User: The starting design is an 82-residue minibinder, and its target is the phage gp6-like head-tail connector protein from Bacillales.

Target: MDNDAIEKAASYLLPIFKRRMHISHGSEDDNLKELLSSSFVNLSRYGVFDVETNWNARQLIIERTRYAYNDALEYFDDNFASQINMLSVELYIPTPEVIINEEV

Starting design: SDAFWDEAEEVVDELNLTEDQKRRAKELLRVMRGQGPPSRSKQRRMEKALRSFKKAVKGKNAAEQRELLLKFAEELMLILSQ

This is the structural model for those sequences.
């Protein structure tokens, strides 16, 4: 997982998360970005996704971060097991992509 | 007992999916099969899920069939986890 991808995901998600939580100040932004980054890395264990286009992954990152913010992270996996399983299956059987001679 | 899994893989093979998607779907089914024989109650629920999946994919395009396959796989995982 490259650090630029993590930072890009956290920066994209921060305003979305603050709106969801009704946070209007910036005093916690560094902490919130750290929590979002942790959730992004955790859910990336199931495969590669783009937070801007994968709605399921995005919602799970936001919900995991909300649980962490509320000091309830130990309950997240059990409460979201069905949604996590759906993401894991989705990422395991991806839609076809147009590939333009890229090297991996 | 293994008839269920063989039938599920046959349905996957018939879907309008890429060969890579079919291979991955069958790998997932085989992992679930490796959890051992389910209870009679679980077997009944799994068979109902397979019948519903077979009916639902008829006449659907590739994207719709993929979504239905994902729902089927998730349903099996939930049944087996109980």
């Amino acid at each position: 997982m490259d650090n630029d991808a993590i930072e890009k995901a956290a920066s994209y998600l921060l305003p979305i998360f603050k709106r969801r939580m009704h946070i209007s100040h910036g005093s916690e932004d560094d902490n919130l970005k750290e929590l979002l980054s942790s959730s992004f890395v955790n859910l990336s264990r199931y495969g590669v996704f783009d937070v801007e286009t994968n709605w399921n992954a995005r919602q799970l990152i936001i919900e995991r971060t909300r649980y962490a913010y509320n000091d309830a992270l130990e309950y997240f996996d059990d409460n979201f097991a069905s949604q996590i399983n759906m993401l894991s299956v989705e990422l395991y059987i991806p839609t076809p992509e147009v590939i333009i001679n890229e090297e991996v | 007992s293994d008839a269920f899994w063989d039938e599920a893989e046959e349905v996957v093979d018939e879907l309008n999916l890429t060969e890579d998607q079919k291979r991955r779907a069958k790998e997932l089914l085989r992992v679930m099969r490796g959890q051992g024989p389910p209870s009679r109650s679980k077997q009944r629920r799994m068979e109902k899920a397979l019948r519903s999946f077979k009916k639902a994919v008829k006449g659907k395009n590739a994207a719709e069939q993929r979504e239905l396959l994902l729902k089927f796989a998730e349903e099996l995982m939930l049944i087996l986890s109980q």

How does the binder sit on the target?

Reply: It has no reliable placement, so its contacts cannot be named. Every structure and every shift in binding described here is computed, not measured. Each round makes a change to the running best, initially this design.

User: The first round is Arg66Met in the binder's helix 4, where the arginine has no known partner. Is predicted binding stronger or weaker?

Reply: Weaker. Methionine keeps a long side chain but drops the positive charge. The variant's placement is also uncertain, so no contact explains the loss.

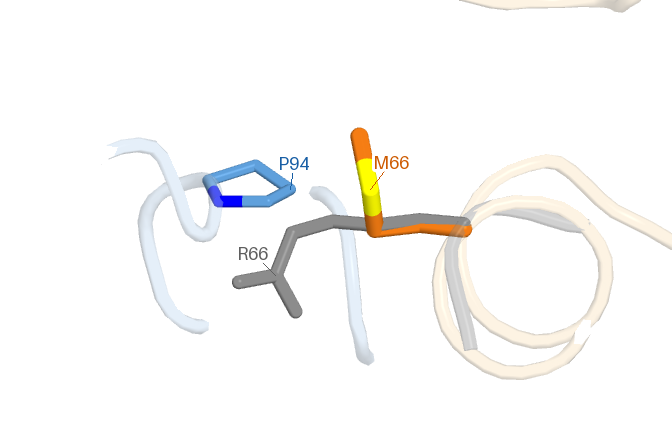
Arg66Met near target Pro94, with the old binder laid onto the new pose, the old side chain gray, the new one orange and the target blue. Dashes in these pictures mark polar contacts in a single prediction; the discussion ignores those that don't recur across predictions.

User: Glu27Tyr changes helix 2, at a glutamate with no established contacts. Does the variant gain or lose predicted affinity?

Reply: It loses affinity. An aromatic ring replaces a negative charge, but the binding mode stays unresolved, and so does the cause.

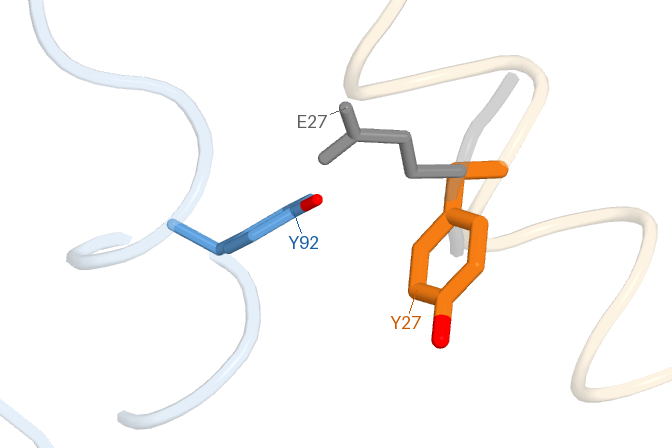
Glu27Tyr, shown with target Tyr92.

User: Met77Thr replaces a helix 4 methionine whose partners are unknown. Is this predicted to make a better binder?

Reply: No, a worse one, still without a dependable placement. Threonine branches close to the backbone and generally suits helices less well than methionine, which may contribute.

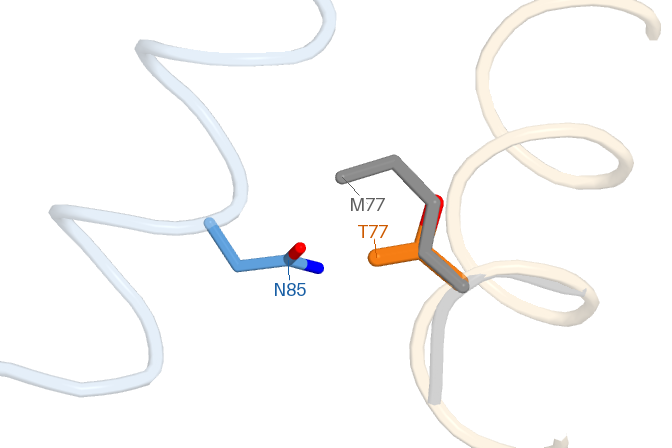
Met77Thr near target Asn85, with the old binder laid onto the new pose.

User: Gln21 in the binder's helix 2 has no assigned contacts either. Does Gln21Tyr weaken or strengthen the modelled grip?

Reply: It weakens it. A flexible amide gives way to a bulky ring, but the complex is too uncertain to show why that costs anything.

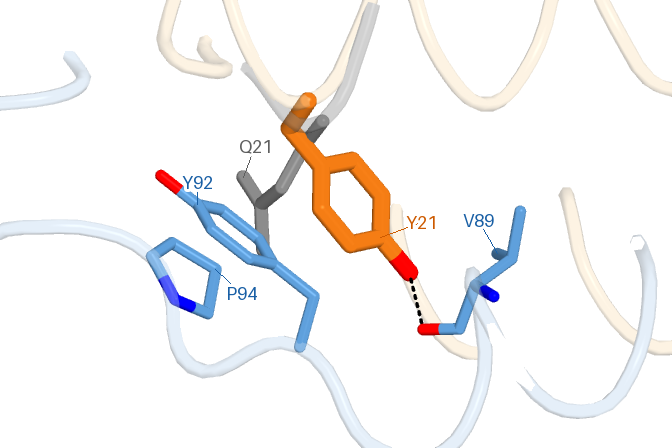
Gln21Tyr with target Val89, Tyr92 and Pro94, the old binder superimposed on the new pose.

User: Ala25Trp enlarges a helix 2 alanine with no known target neighbours. Does it hurt predicted binding?

Reply: Yes, it hurts. The placement remains doubtful. Tryptophan may be too large for the space alanine occupies, though that is only an inference from size.

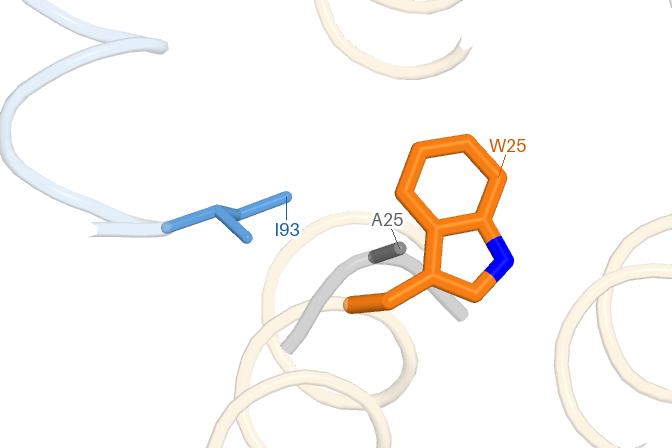
Ala25Trp, shown with target Ile93.

User: Glu27Phe returns to the helix 2 glutamate, its contacts still undefined. Is computed binding stronger or weaker?

Reply: Weaker. Both aromatic replacements fall short of glutamate here, and neither yields a trustworthy interface that could explain it.

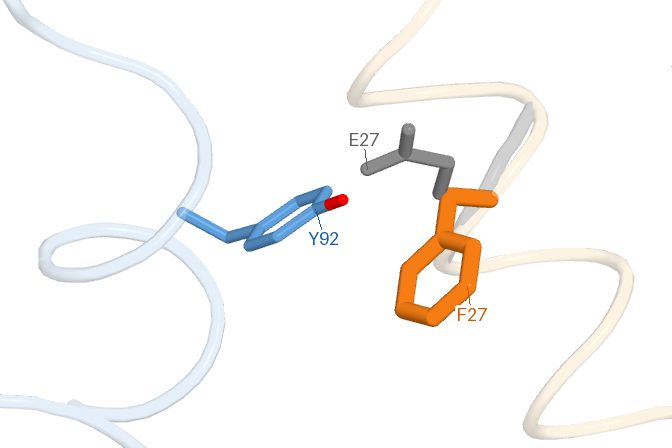
Glu27Phe near target Tyr92, with the old binder laid onto the new pose.

User: Leu28Asp puts a charge in helix 2, replacing a leucine with no established partner. Is affinity expected to rise or fall?

Reply: To fall, with the binding mode again unsettled. Aspartate is a poor helix former and is costly to bury, so either property could matter.

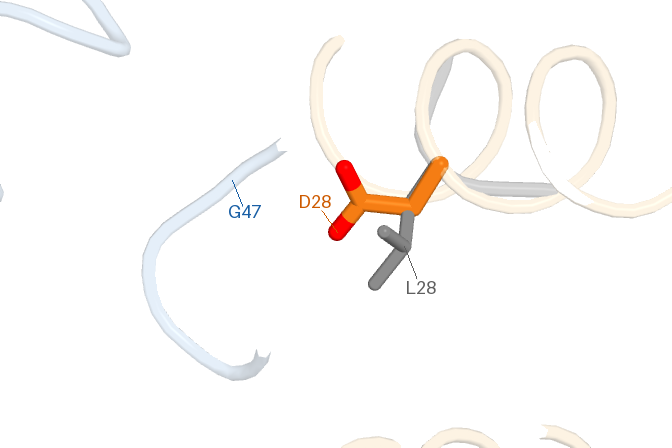
Leu28Asp near target Gly47, with the old binder superimposed on the new pose.

User: Arg24Lys keeps the charge of a helix 2 arginine whose contacts are unknown. Does it make a better binder in the prediction?

Reply: No, a worse one, and it cannot be placed reliably. Positive charge alone seems insufficient, so arginine's reach or hydrogen bonding may count. The starting design is still the running best.

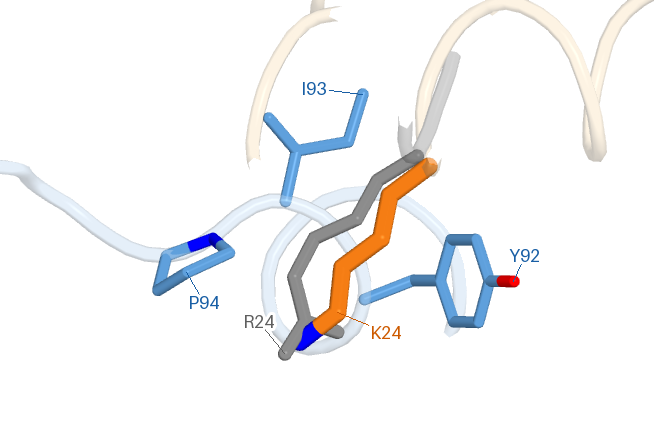
Arg24Lys, shown with target Tyr92, Ile93 and Pro94.

User: Leu70Val shortens a helix 4 leucine with no defined contacts. Does it weaken or strengthen the predicted grip?

Reply: It strengthens it, and this becomes the running best. The binder now has a credible placement near the target's C-terminus, with its Val70 against target Glu90 and Ile93, where a helix runs into a loop. A shorter hydrophobic side chain plausibly lets the surfaces fit together.

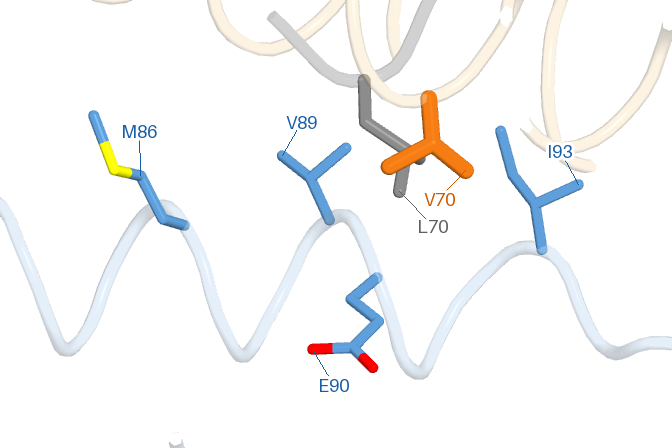
Leu70Val, shown with target Met86, Val89, Glu90 and Ile93.

User: In that design, what does the binder's Glu27 touch, and does Glu27Pro hurt predicted binding?

Reply: The glutamate lies against target Tyr92 and hydrogen-bonds to it. Yes, the change is predicted to hurt badly, and the placement becomes uncertain again. Proline lacks the backbone amide hydrogen that a helix relies on, so it probably distorts helix 2.

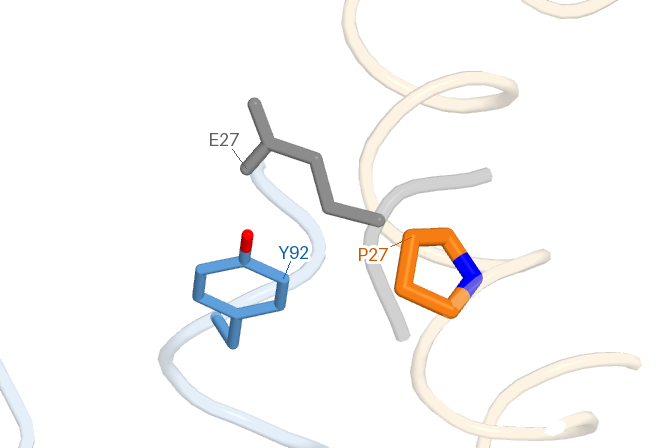
Glu27Pro, shown with target Tyr92.

User: What about Leu69Glu in helix 4: stronger or weaker?

Reply: The leucine rests against target Ile93. With glutamate, predicted binding is far weaker, and no dependable binding mode remains. A charged group is probably a poor partner for that hydrophobic side chain.

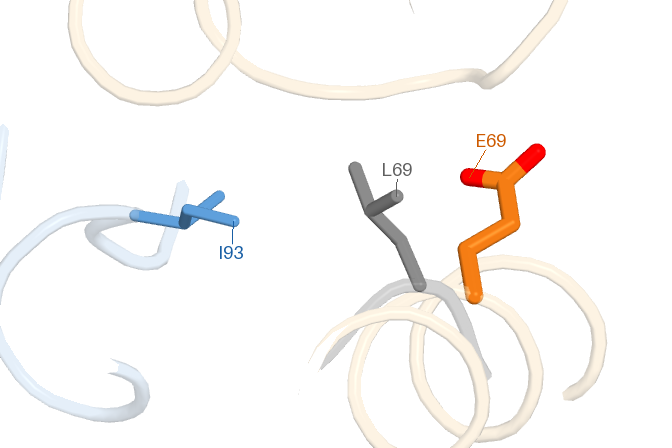
Leu69Glu near target Ile93, with the variant laid onto the earlier design's pose.

User: Does Leu28Trp, in helix 2, gain or lose affinity?

Reply: The leucine nestles among target Val89, Tyr92 and Ile93. The variant loses a great deal of predicted affinity, along with its defined placement. Tryptophan is likely too bulky. Since aspartate also fares poorly, the position seems to need both moderate size and hydrophobicity. The Leu70Val design remains the running best.

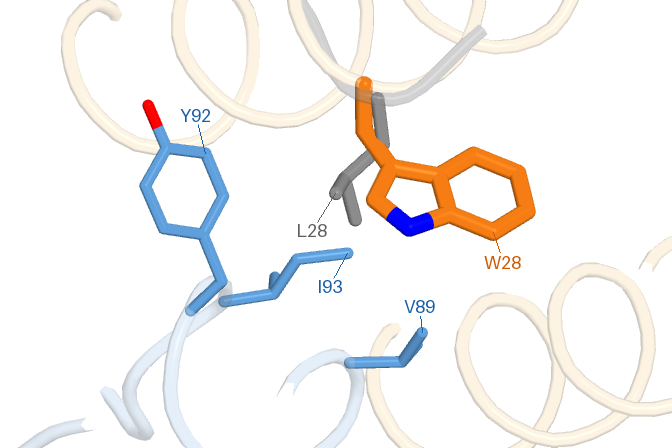
Leu28Trp with target Val89, Tyr92 and Ile93, the variant superimposed on the earlier design's pose.

User: Does Glu74Ala, in helix 4, make this a better binder?

Reply: The glutamate sits against target Met86 and Val89. Yes, alanine is predicted to make a far better one, and it joins Val70 in the running best.

Ala74 touches target Asn85 and Met86, and its neighbours rearrange. The binder's Val70 and Ala73 gain contact with target Val89, while its Met77 leaves that valine and its Val70 leaves target Ile93. Removing a long, charged side chain from a hydrophobic patch probably lets helix 4 seat more snugly on the target helix.

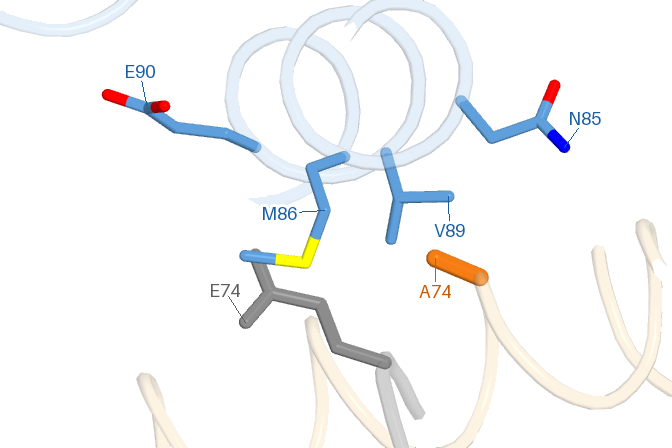
Glu74Ala, shown with target Asn85, Met86, Val89 and Glu90.

User: Ala74Val changes that same alanine, beside target Asn85 and Met86. Does it weaken or strengthen the modelled grip?

Reply: It weakens it greatly, so alanine stays. Val74 touches target Met86 and Val89, just as glutamate does, and that target valine regains the binder's Met77 while losing its Ala73. Because an uncharged residue brings back much of the earlier arrangement, alanine's advantage probably depends on small size and not merely on losing the charge.

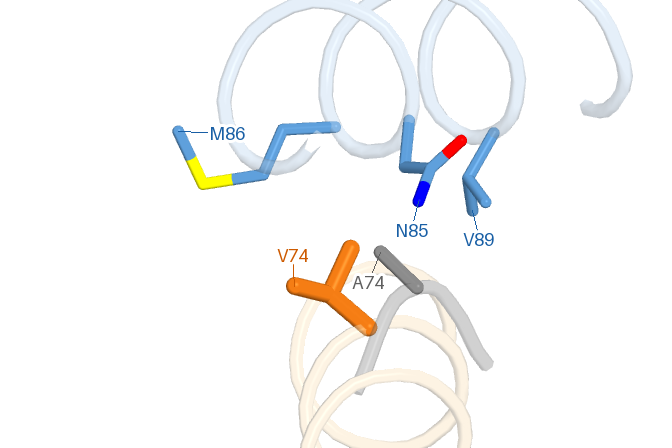
Ala74Val, shown with target Asn85, Met86 and Val89.

User: Does Arg66Tyr, in helix 4, hurt binding?

Reply: The arginine hydrogen-bonds to the target backbone at Glu90 and Ile93, and lies along target Ile93 and Thr95. No, the change is predicted to help greatly, and it is carried into the running best.

Tyr66 keeps those contacts except the bond to Glu90. In the binder's helix 2, Arg24 gains packing against target Ile93, and Glu27 against target Tyr92. Meanwhile, binder Leu28 and Leu69 part from Ile93, and binder Val70 from Glu90. A rigid ring that can still hydrogen-bond may suit the target loop better than flexible arginine or methionine, although the contacts alone do not explain so large a gain.

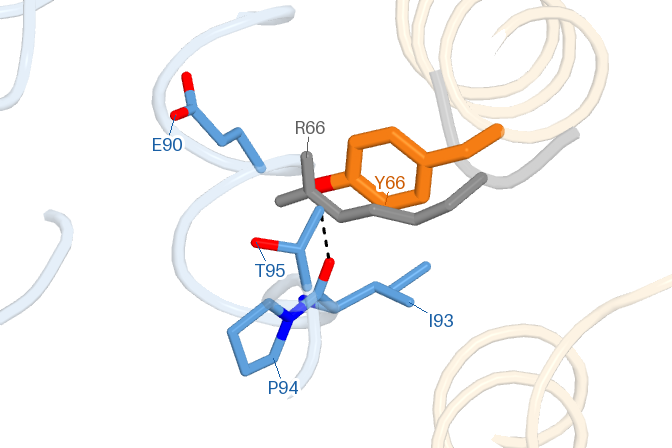
Arg66Tyr, shown with target Glu90, Ile93, Pro94 and Thr95.

User: Glu27Ile replaces the helix 2 glutamate that leans on target Tyr92 and hydrogen-bonds to it. Is predicted binding stronger or weaker?

Reply: Neither; it is about equal, and the running best keeps glutamate. Isoleucine only grazes Tyr92, which suggests that the hydrogen bond is dispensable in this design. The losses with proline and the aromatic residues, seen in earlier designs, may owe more to their shapes.

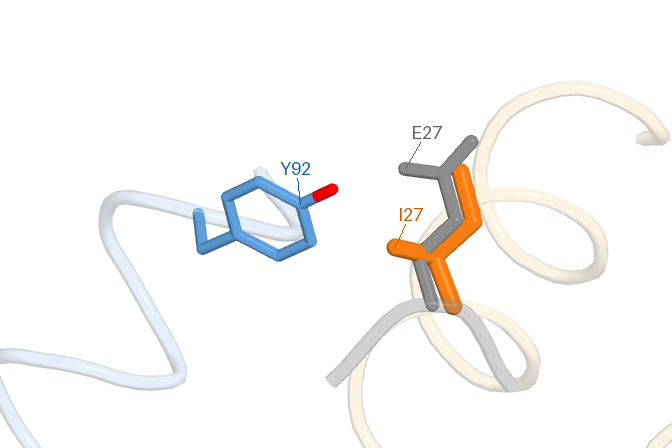
Glu27Ile, shown with target Tyr92.

User: Does Leu78Lys, in helix 4, gain or lose affinity?

Reply: The leucine just brushes target Ala81 and Asn85. The variant loses predicted affinity, so leucine stays. Lysine makes similarly faint contact with target Ser82 and Asn85, which leaves the loss without a clear explanation.

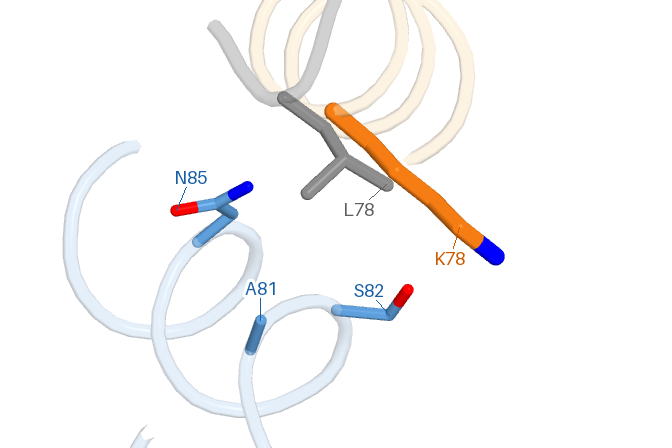
Leu78Lys, shown with target Ala81, Ser82 and Asn85.

User: Which design comes out best overall?

Reply: The one carrying Leu70Val, Glu74Ala and Arg66Tyr. It is predicted to bind far better than the starting design, and its interface is modelled with confidence.

Its sequence is: SDAFWDEAEEVVDELNLTEDQKRRAKELLRVMRGQGPPSRSKQRRMEKALRSFKKAVKGKNAAEQYELLVKFAAELMLILSQ

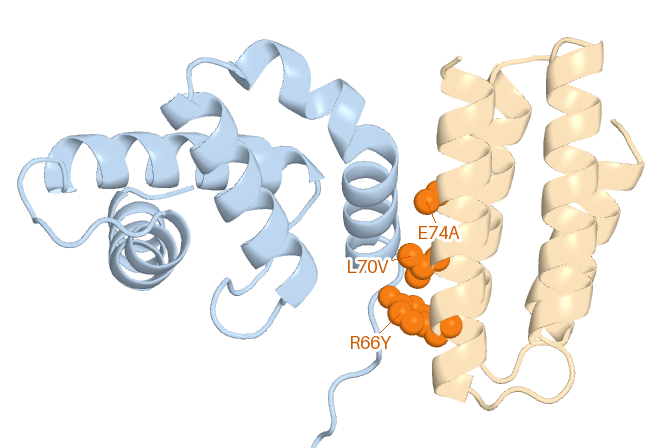
The whole final complex, with the target pale blue, the binder pale orange and the side chains that differ from the start as orange spheres.

User: What does this target want from a binder?

Reply: The predictions favor two helices covering the target from Asn85 to Thr95. On the binder's helix 4, they favor compact, nonpolar side chains facing the target helix: Val70 against target Met86 and Val89, Ala73 against Val89, and Ala74 against Asn85 and Met86. Binder Met77 adds contact with target Asn85. At binder position 66, tyrosine is preferred, lying along target Ile93 and Thr95 and hydrogen-bonding to the loop backbone.

On helix 2, they favor a medium-sized hydrophobic residue, Leu28, against target Val89 and Tyr92. Long polar side chains hold the target backbone, with binder Gln21 bonding to Pro94 and binder Arg24 to Tyr92, and both also touch target Ile93. Binder Glu27 bonds to target Tyr92 too, though isoleucine serves about as well.

The predictions argue against glutamate or even valine at binder position 74, tryptophan at 28, proline at 27, and the charged replacements tried at 69 and 78. They also disfavor tyrosine at 21, lysine at 24, tryptophan at 25, aromatic rings at 27, aspartate at 28, methionine at 66 and threonine at 77, though those comparisons lack a reliable structure and deserve more caution.